A surface that mixes exposed hydrocarbon with charged groups sets a binder two tasks: it must cover the nonpolar side chains closely, and it must leave the charges either paired or wet. The target here, a DUF2325 domain-containing protein from an unclassified Clostridium, presented such a surface, with isoleucines and aromatic rings lying among glutamates, an aspartate and a lysine on neighbouring helices.

Target sequence: MKKAIVAKRITIVGGNENWVKKLRQEFLNWKFVSASVSSAVDNMSILKAERVILFTDTLGHSNYYKFMQTIQSHHIPFSFLHGVNIERNIIQIYDDIFENK

Starting nanobody (VHH) sequence: QVQLQESGGGSVQAGGSLTLSCAASGYTSSILMMMWFRQAPGKENEGVAAIRSADGGTTYADSVKGRFTISRDNAKDTVYLRMNSLKPEDTAIYYCASLNRDGVRKAVFHYWGQGTQVTVSS

Computed backbone of the complex, before any changes:
């Protein structure tokens, strides 16, 4: 069984679907939530997160506010990312995780 | 593929110093970032320090800033973690890890070392 390299609970909201599919396979303890507001399970993934990463490119205006309402009302740390460059995005996520900002 | 081998672990008194090494071999041109993680007994692993291959930029966990330094040997695929002012709380198994590019699948993946024990007694 592959050991999760980063134990910190990270929830990814949105992102390119091909990109996300590949990340699910590599980051087994991270949670990936669709850009659409959906289930109680998705809300649980956000509420349990130690940090939420939002990919704003894939997130409609109303869904953005719904996610941010949950995140901000529960004081969950968050970051915004954009674009499809998986290498740059993962490096930035690691920088955010290590610095715990 | 990439192999990672840590060395330099051991026992030291609080206030002491150790330097860990991580030698990378194989397809090292795929390495985007070299990282140190640690796992103390009964705790989840945590990131300690990282160095980016492209620009040599470094990042540190708040708990080690000012005490630990990550560096890279320009002539070798070897990364070091210089640990000064060690505290009992630094006691852990230290793992080297690499973040690697898969250019064919446009994905990323990791390799882990086997870990090296650092024990700091008060």
């Amino acid at each position: 069984m592959k050991k999760a390299i980063v134990a910190k609970r990270i929830t990814i909201v949105g992102g390119n679907e091909n990109w996300v599919k590949k990340l699910r396979q590599e980051f087994l303890n991270w949670k990936f939530v669709s850009a659409s507001v959906s289930s109680a399970v998705d809300n649980m993934s956000i509420l349990k997160a130690e940090r939420v990463i939002l990919f704003t490119d894939t997130l409609g205006h109303s869904n953005y506010y719904k996610f941010m309402q949950t995140i901000q009302s529960h004081h969950i740390p968050f970051s915004f990312l954009h674009g499809v460059n998986i290498e740059r995005n993962i490096i930035q996520i690691y920088d955010d995780i290590f610095e715990n900002k | 593929q990439v192999q990672l081998q840590e060395s330099g672990g051991g026992s030291v008194q609080a206030g002491g110093s150790l330097t860990l090494s991580c030698a990378a071999s194989g397809y090292t041109s795929s390495i985007l970032m070299m990282m140190w993680f640690r796992q103390a007994p009964g705790k989840e692993n945590e990131g300690v320090a990282a160095i980016r291959s492209a620009d040599g930029g470094t990042t540190y966990a708040d708990s080690v800033k000012g005490r630990f330094t990550i560096s890279r040997d320009n002539a070798k695929d070897t990364v070091y973690l210089r640990m000064n002012s060690l505290k009992p709380e630094d006691t852990a198994i230290y793992y080297c890890a690499s973040l690697n590019r898969d250019g064919v699948r446009k994905a990323v993946f990791h390799y882990w070392g086997q870990g090296t024990q650092v024990t700091v007694s008060s």

All structures and outcomes described here were computed rather than measured, and real binding may differ. Residues are numbered sequentially along each chain, not by an antibody scheme.

## Candidate 1: Leu99 in CDR3

Under L99H, predicted binding was severely impaired relative to the starting design. The binder's Leu99 had rested against target Ile90 and Tyr94; with histidine there, no reliable complex emerged. A flat, polar imidazole probably suited this hydrophobic spot poorly, and the starting design was retained.

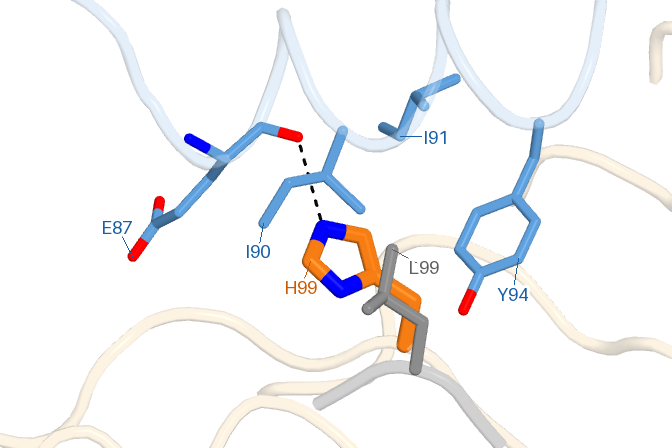
L99H near target Glu87, Ile90, Ile91 and Tyr94, with the old side chain gray, the new one orange and target residues blue. Only one of the repeated predictions is pictured each time, with dashes for its possible hydrogen bonds; the discussion ignores those that don't recur across predictions.

## Candidate 2: CDR2 and CDR3 together

Carrying T59S+R101G+K106E, the modelled complex appeared more stable than the starting one. Binder Thr59 had leaned on target Asp95 and Glu99, whereas serine hydrogen-bonded to Asp95 and touched Phe98. R101G surrendered a salt bridge to target Glu87, while K106E replaced a lysine that only grazed target Lys22 with a glutamate that paired with it.

Nearby, binder Val108 reached target Ile90, binder Arg105 exchanged its backbone hydrogen bond to Lys22 for contact with Glu87, and binder Asp102 approached that same like-charged glutamate. The charge reversal plausibly helped, although no substitution was isolated. All three were carried forward in the best design so far.

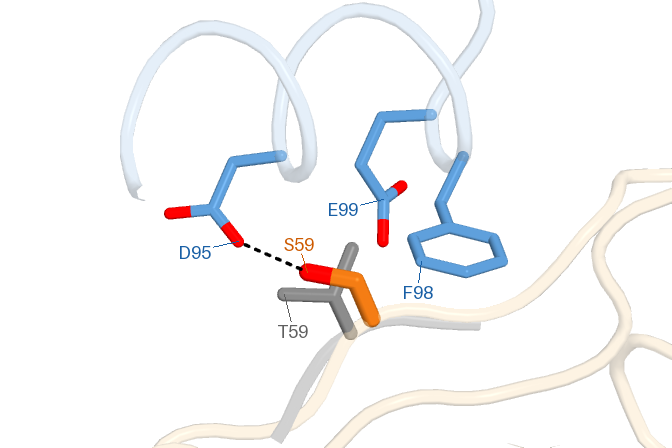
T59S beside target Asp95, Phe98 and Glu99.

## Candidate 3: Neutral polar groups in CDR3

With G101T+R105N+E106T present, the binder's hold was expected to loosen greatly compared with candidate 2. Binder Thr101 gained a hydrogen bond to target Glu87, and binder Asn105 bonded to its backbone, where arginine had only made packing contact. E106T, however, removed the salt bridge to target Lys22. That loss may have outweighed both the new bonds and the relief of repulsion between binder Asp102 and Glu87. The set was discarded.

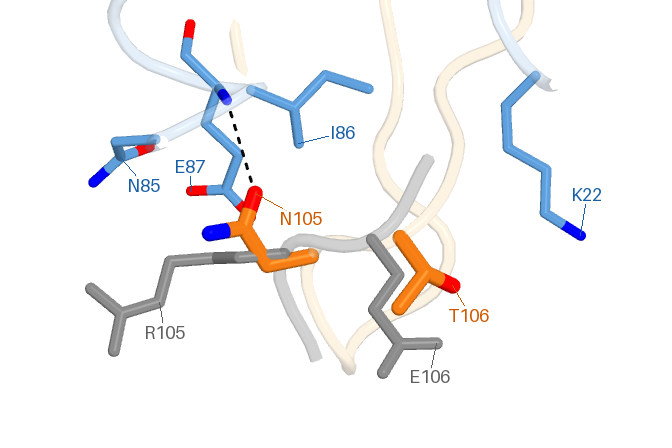
R105N+E106T with target Lys22, Asn85, Ile86 and Glu87.

## Candidate 4: Met35 in CDR1

M35G was predicted to be strongly affinity-lowering and was not kept. The binder's methionine had lain against the rings of target Tyr94 and Phe98, and the variant could not be placed with confidence. Removing the side chain may have opened a cavity or loosened the nanobody's own fold.

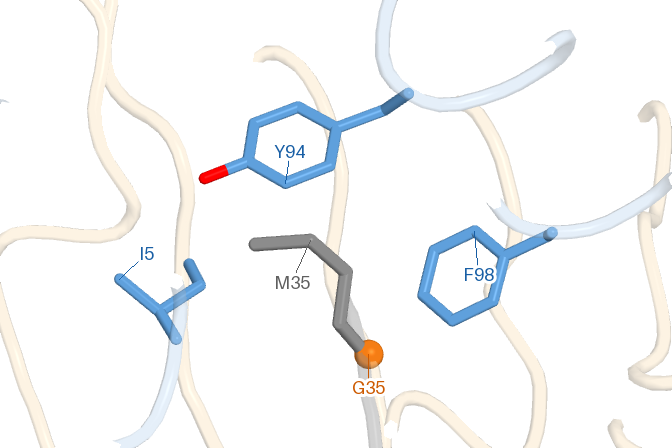
M35G laid onto the earlier design's pose, near target Ile5, Tyr94 and Phe98.

## Candidate 5: An amide at position 32

Computed against the best design so far, L32N was sharply negative for binding. Binder Leu32 had contacted target Glu87, and asparagine left the binding arrangement uncertain. A glutamate carries methylene groups as well as a charge, so a nonpolar neighbour may have served it better than a small amide. Leucine stayed.

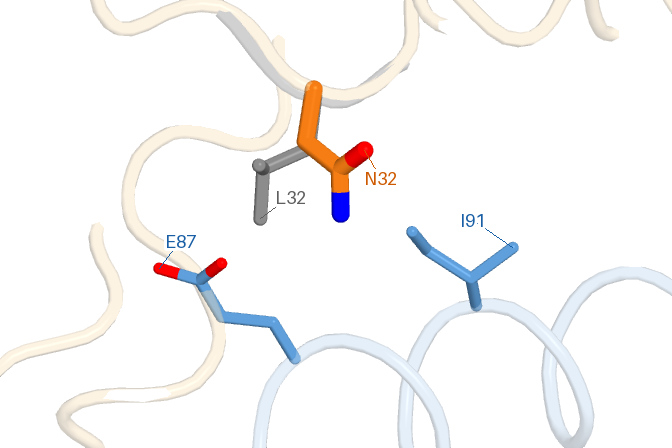
L32N superimposed on the earlier design's pose, beside target Glu87 and Ile91.

## Candidate 6: A substitution in each CDR

The binder with L32I+T58N+H110T fell far short of candidate 2 in predicted binding. Its Ile32 kept contact with target Glu87 and added Ile91, while T58N lost only a glancing contact with target Glu99. Binder His110 had fitted against target Ile5, Glu26 and Phe27, hydrogen-bonding to Glu26 and Tyr94; threonine retained only the backbone bond to Glu26. This was the likeliest cause, though it was not tested alone, and the set was dropped.

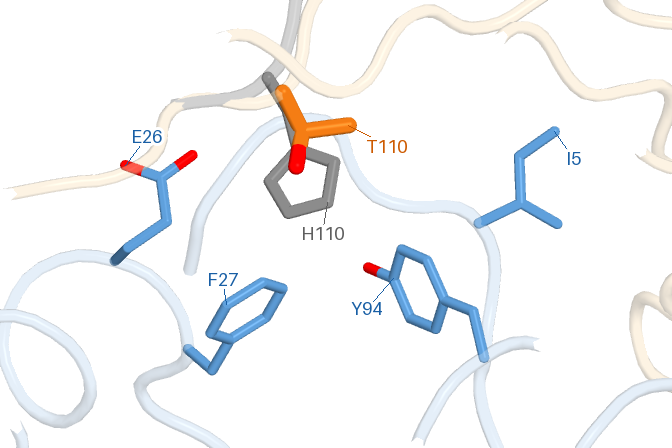
H110T among target Ile5, Glu26, Phe27 and Tyr94.

## Candidate 7: A ring at position 32

Modelled binding under L32Y was heavily impaired. In place of the binder leucine's contact with target Glu87, there was no trustworthy interface to inspect. The tyrosine ring may have been too large for the space, and it was rejected.

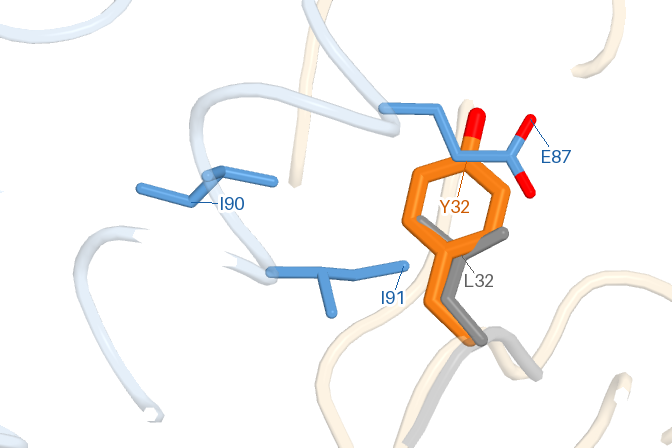
L32Y near target Glu87, Ile90 and Ile91.

## Candidate 8: Proline at position 32

With L32P, the predicted complex appeared far less stable than that of candidate 2, which remained the best design so far. No dependable pose showed what became of the contact with target Glu87. Proline has less reach than leucine and restricts the backbone, so it may have distorted CDR1. Together, the single substitutions here suggested a need for leucine's shape as well as its nonpolar character.

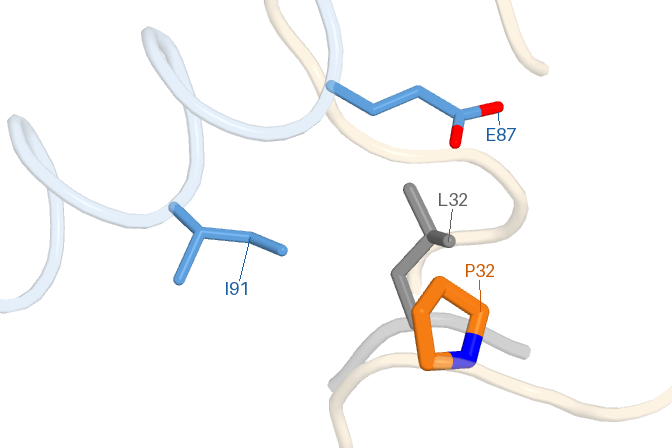
L32P overlaid on the earlier design's pose, with target Glu87 and Ile91.

## Candidate 9: Tyrosine at position 106

Once E106Y was present, the binder's grip was expected to weaken. Tyrosine still lay against target Lys22, but could not reproduce the glutamate's salt bridge. This single substitution suggested that complementary charge was worth more here than added surface, and binder Glu106 was retained.

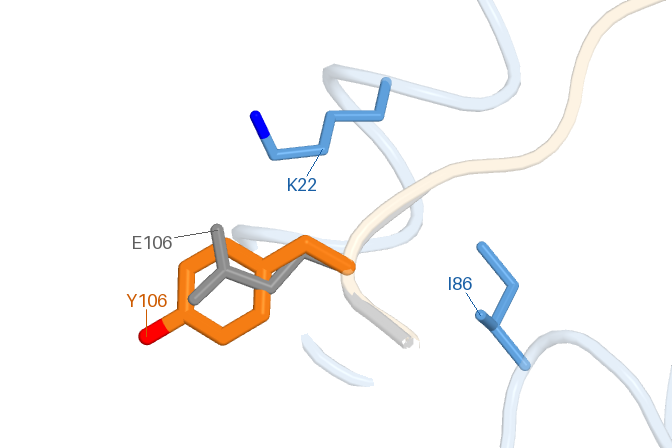
E106Y beside target Lys22 and Ile86.

## Candidate 10: Positions 99, 105 and 107

Variant L99D+R105K+A107S was predicted to lower affinity greatly and was set aside. The original binder residues had touched target Ile90 and Tyr94, Glu87, and Lys22, respectively; their replacements gave no credible complex. The cost of burying an aspartate at the leucine's hydrophobic site was the most plausible explanation, though the other substitutions may have contributed.

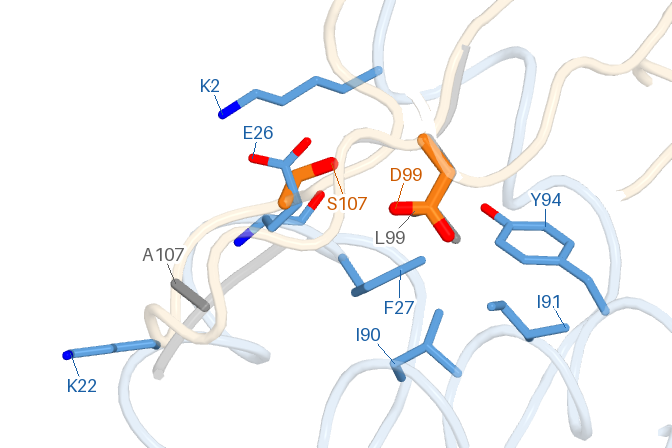
L99D+A107S laid onto the earlier design's pose, with target residues including Lys22, Glu26, Ile90 and Tyr94.

## Candidate 11: Isoleucine at position 108

Compared with candidate 2, the computed effect of V108I on binding was negative. Binder Val108 had nestled against target Phe27, Glu87 and Ile90, and isoleucine added Ile86. Yet binder Glu106 lost its salt bridge to target Lys22, and binder Arg105 left Glu87 for a backbone hydrogen bond to Lys22. The extra carbon apparently shifted the loop at a net cost, so valine stayed.

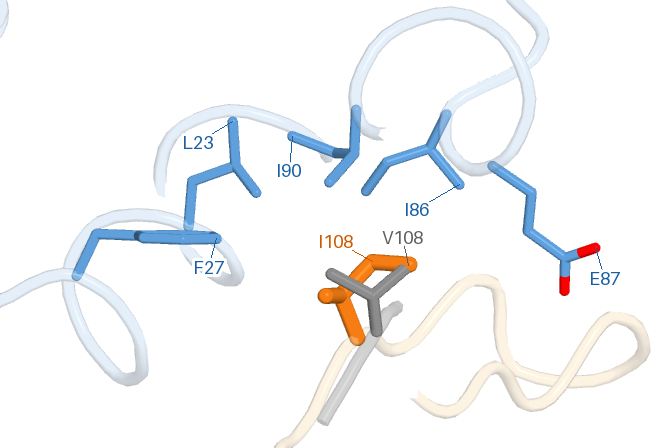
V108I among target Leu23, Phe27, Ile86, Glu87 and Ile90.

## Candidate 12: Proline at position 107

The binder with A107P was predicted to underperform the best design so far. Proline preserved alanine's contact with target Lys22 and reached Ile86, but binder Arg105 parted from target Glu87 and binder Glu106 no longer paired with Lys22. A stiffer backbone probably misaligned these neighbours, and the substitution was not adopted.

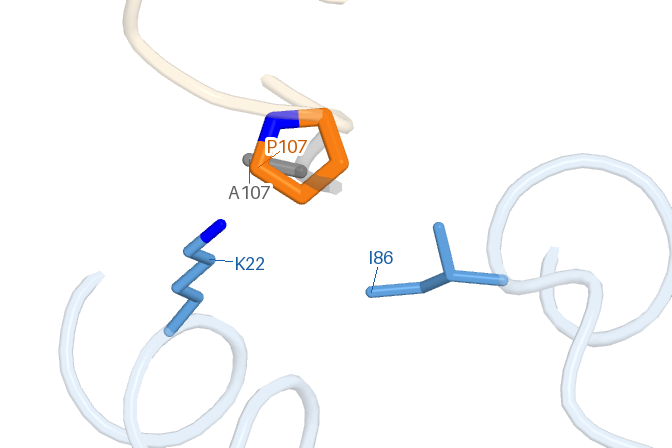
A107P next to target Lys22 and Ile86.

## Candidate 13: Positions 99, 101 and 109

Under L99W+G101N+F109D, computed binding was badly impaired, leaving candidate 2 in place. Binder Leu99 had met target Ile90 and Tyr94, binder Gly101 had skimmed Glu87, and binder Phe109 had covered Glu26. The variant had no well-defined placement. Tryptophan may have crowded the interface, and aspartate may have repelled target Glu26, but these effects could not be separated.

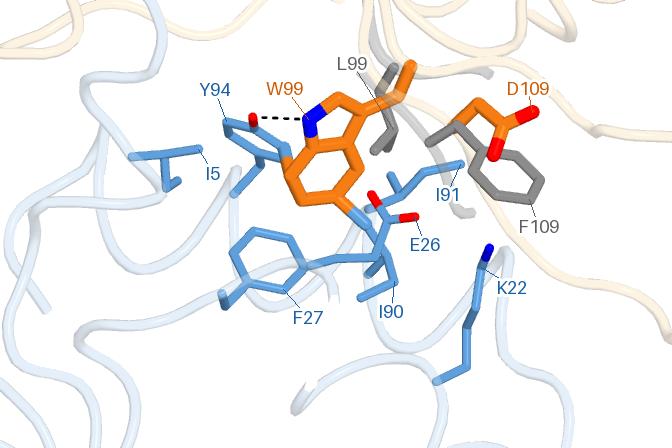
L99W+F109D with target residues including Glu26, Phe27, Ile90 and Tyr94.

## Candidate 14: Leucine at position 59

Carrying S59L, the modelled complex appeared more stable than that of candidate 2. Binder Ser59 had hydrogen-bonded to target Asp95 and touched Phe98. Leucine gave up the bond but spread across Asp95, Phe98 and Glu99. Covering the ring and the hydrocarbon stems of the acids probably repaid the loss of a bond for which water could compete. This candidate became the best design so far.

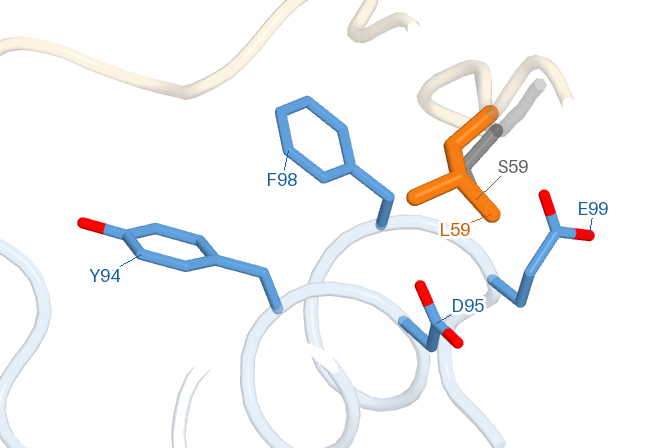
S59L beside target Tyr94, Asp95, Phe98 and Glu99.

## Candidate 15: Position 108 revisited

With V108I added to candidate 14, the binder's hold was expected to slacken greatly. Isoleucine again reached target Ile86 and kept Glu87 and Ile90, but this time lost valine's contact with Phe27, while binder Ala107 left target Lys22. A setback in both backgrounds suggested that the site had little spare room. Valine was kept.

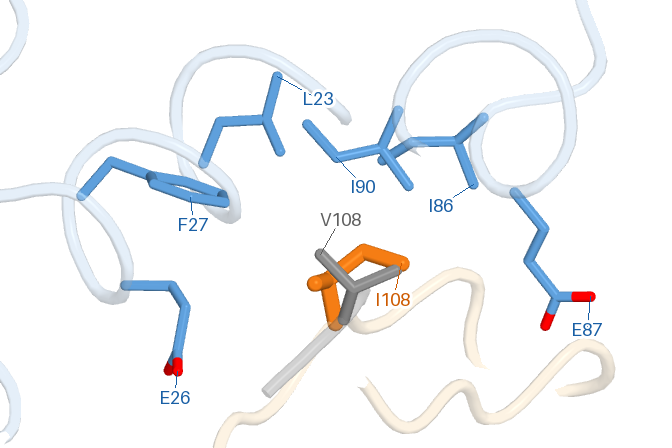
V108I near target Leu23, Glu26, Phe27, Ile86, Glu87 and Ile90.

## Candidate 16: Two tyrosines and an aspartate

L99Y+E106D+V108Y was predicted to be severely affinity-lowering and was discarded. Binder Leu99 and Val108 had converged on target Ile90, and binder Glu106 had paired with target Lys22; the new contacts could not be established. The rings may have overfilled space suited to aliphatic groups, and the shorter acid may have struggled to reach the lysine.

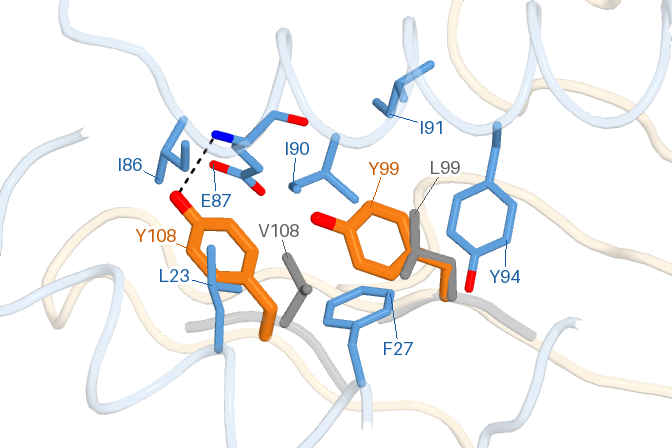
L99Y+V108Y with target residues including Phe27, Glu87, Ile90 and Tyr94.

## Candidate 17: Positions 99, 102 and 108

Computed against candidate 14, L99F+D102N+V108I was strongly negative for binding. Binder Phe99 kept target Ile90 but traded Tyr94 for Glu87 and Ile91. Binder Ile108 left valine's partners for target Lys22, Leu23, Glu26 and Ile86, and binder His110 lost its backbone hydrogen bond to Glu26. The added bulk seemed to displace CDR3, masking any benefit of D102N in removing a like charge near target Glu87. None was retained.

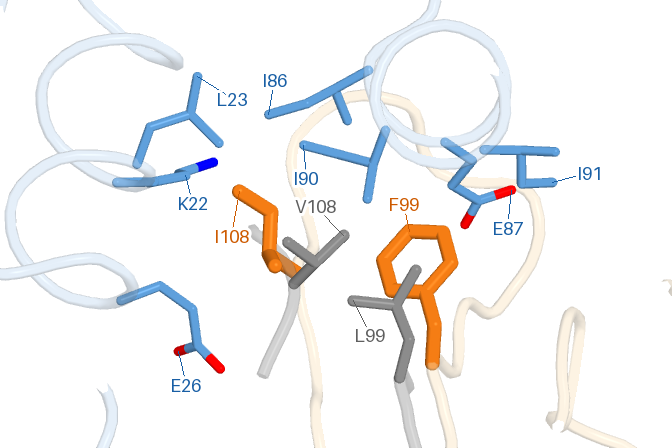
L99F+V108I among target Lys22, Leu23, Glu26, Ile86, Glu87, Ile90 and Ile91.

## Candidate 18: Tyrosine at position 59

The binder with L59Y trailed the best design so far by a wide margin in predicted binding. Tyrosine kept leucine's contacts with target Asp95, Phe98 and Glu99 and added a hydrogen bond to Asp95, while binder Asn45 gained one to the backbone of target Ala4. These contacts did not explain the result. Leucine was retained.

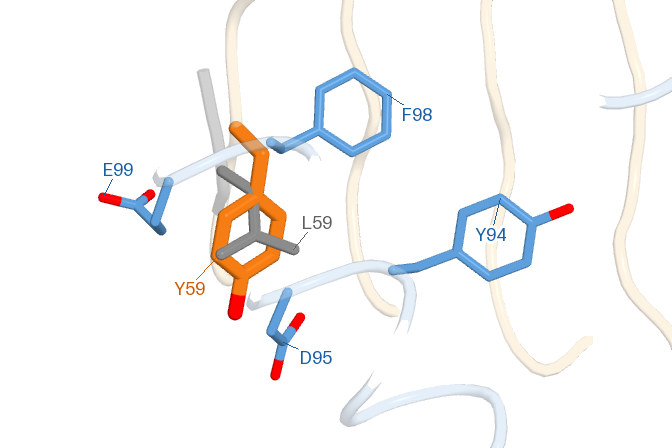
L59Y beside target Tyr94, Asp95, Phe98 and Glu99.

## What the predictions favored

Candidate 14, carrying T59L+R101G+K106E relative to the start, was the best overall and was predicted to bind far better than the starting nanobody, with a confidently modelled interface.

Final sequence: QVQLQESGGGSVQAGGSLTLSCAASGYTSSILMMMWFRQAPGKENEGVAAIRSADGGTLYADSVKGRFTISRDNAKDTVYLRMNSLKPEDTAIYYCASLNGDGVREAVFHYWGQGTQVTVSS

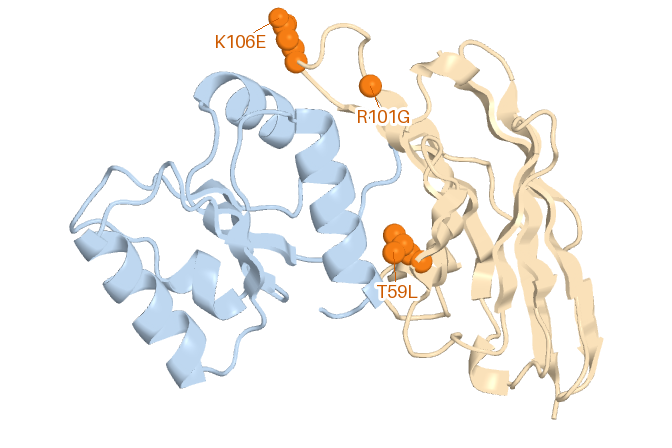
The final complex, with the target pale blue, the binder pale orange and the side chains that differ from the start as orange spheres.

The predictions favored a nonpolar centre of moderately sized side chains: binder Leu99 against target Ile90 and Tyr94, Met35 against Tyr94, Val108 against Phe27 and Ile90, and Leu32 against Glu87 and Ile91. At binder position 59, leucine over target Phe98 was preferred to serine or tyrosine.

Around that centre, they favored an acid at binder position 106 facing target Lys22 and, less certainly, a histidine at 110 bonding to target Glu26 and Tyr94. Salt bridges from binder Arg52, Lys65 and Glu44 to target Asp95, Glu99 and Arg9, respectively, also featured, as did framework contacts with the target's N-terminal segment, but these were never tested by substitution.

The changes they disfavored were polar groups or large rings at binder positions 32 and 99, removal of the Met35 side chain, extra bulk at 108, and proline at 32 or 107. An added contact was generally a poor bargain when it disturbed the existing fit of CDR3 or its charge pairing with target Lys22.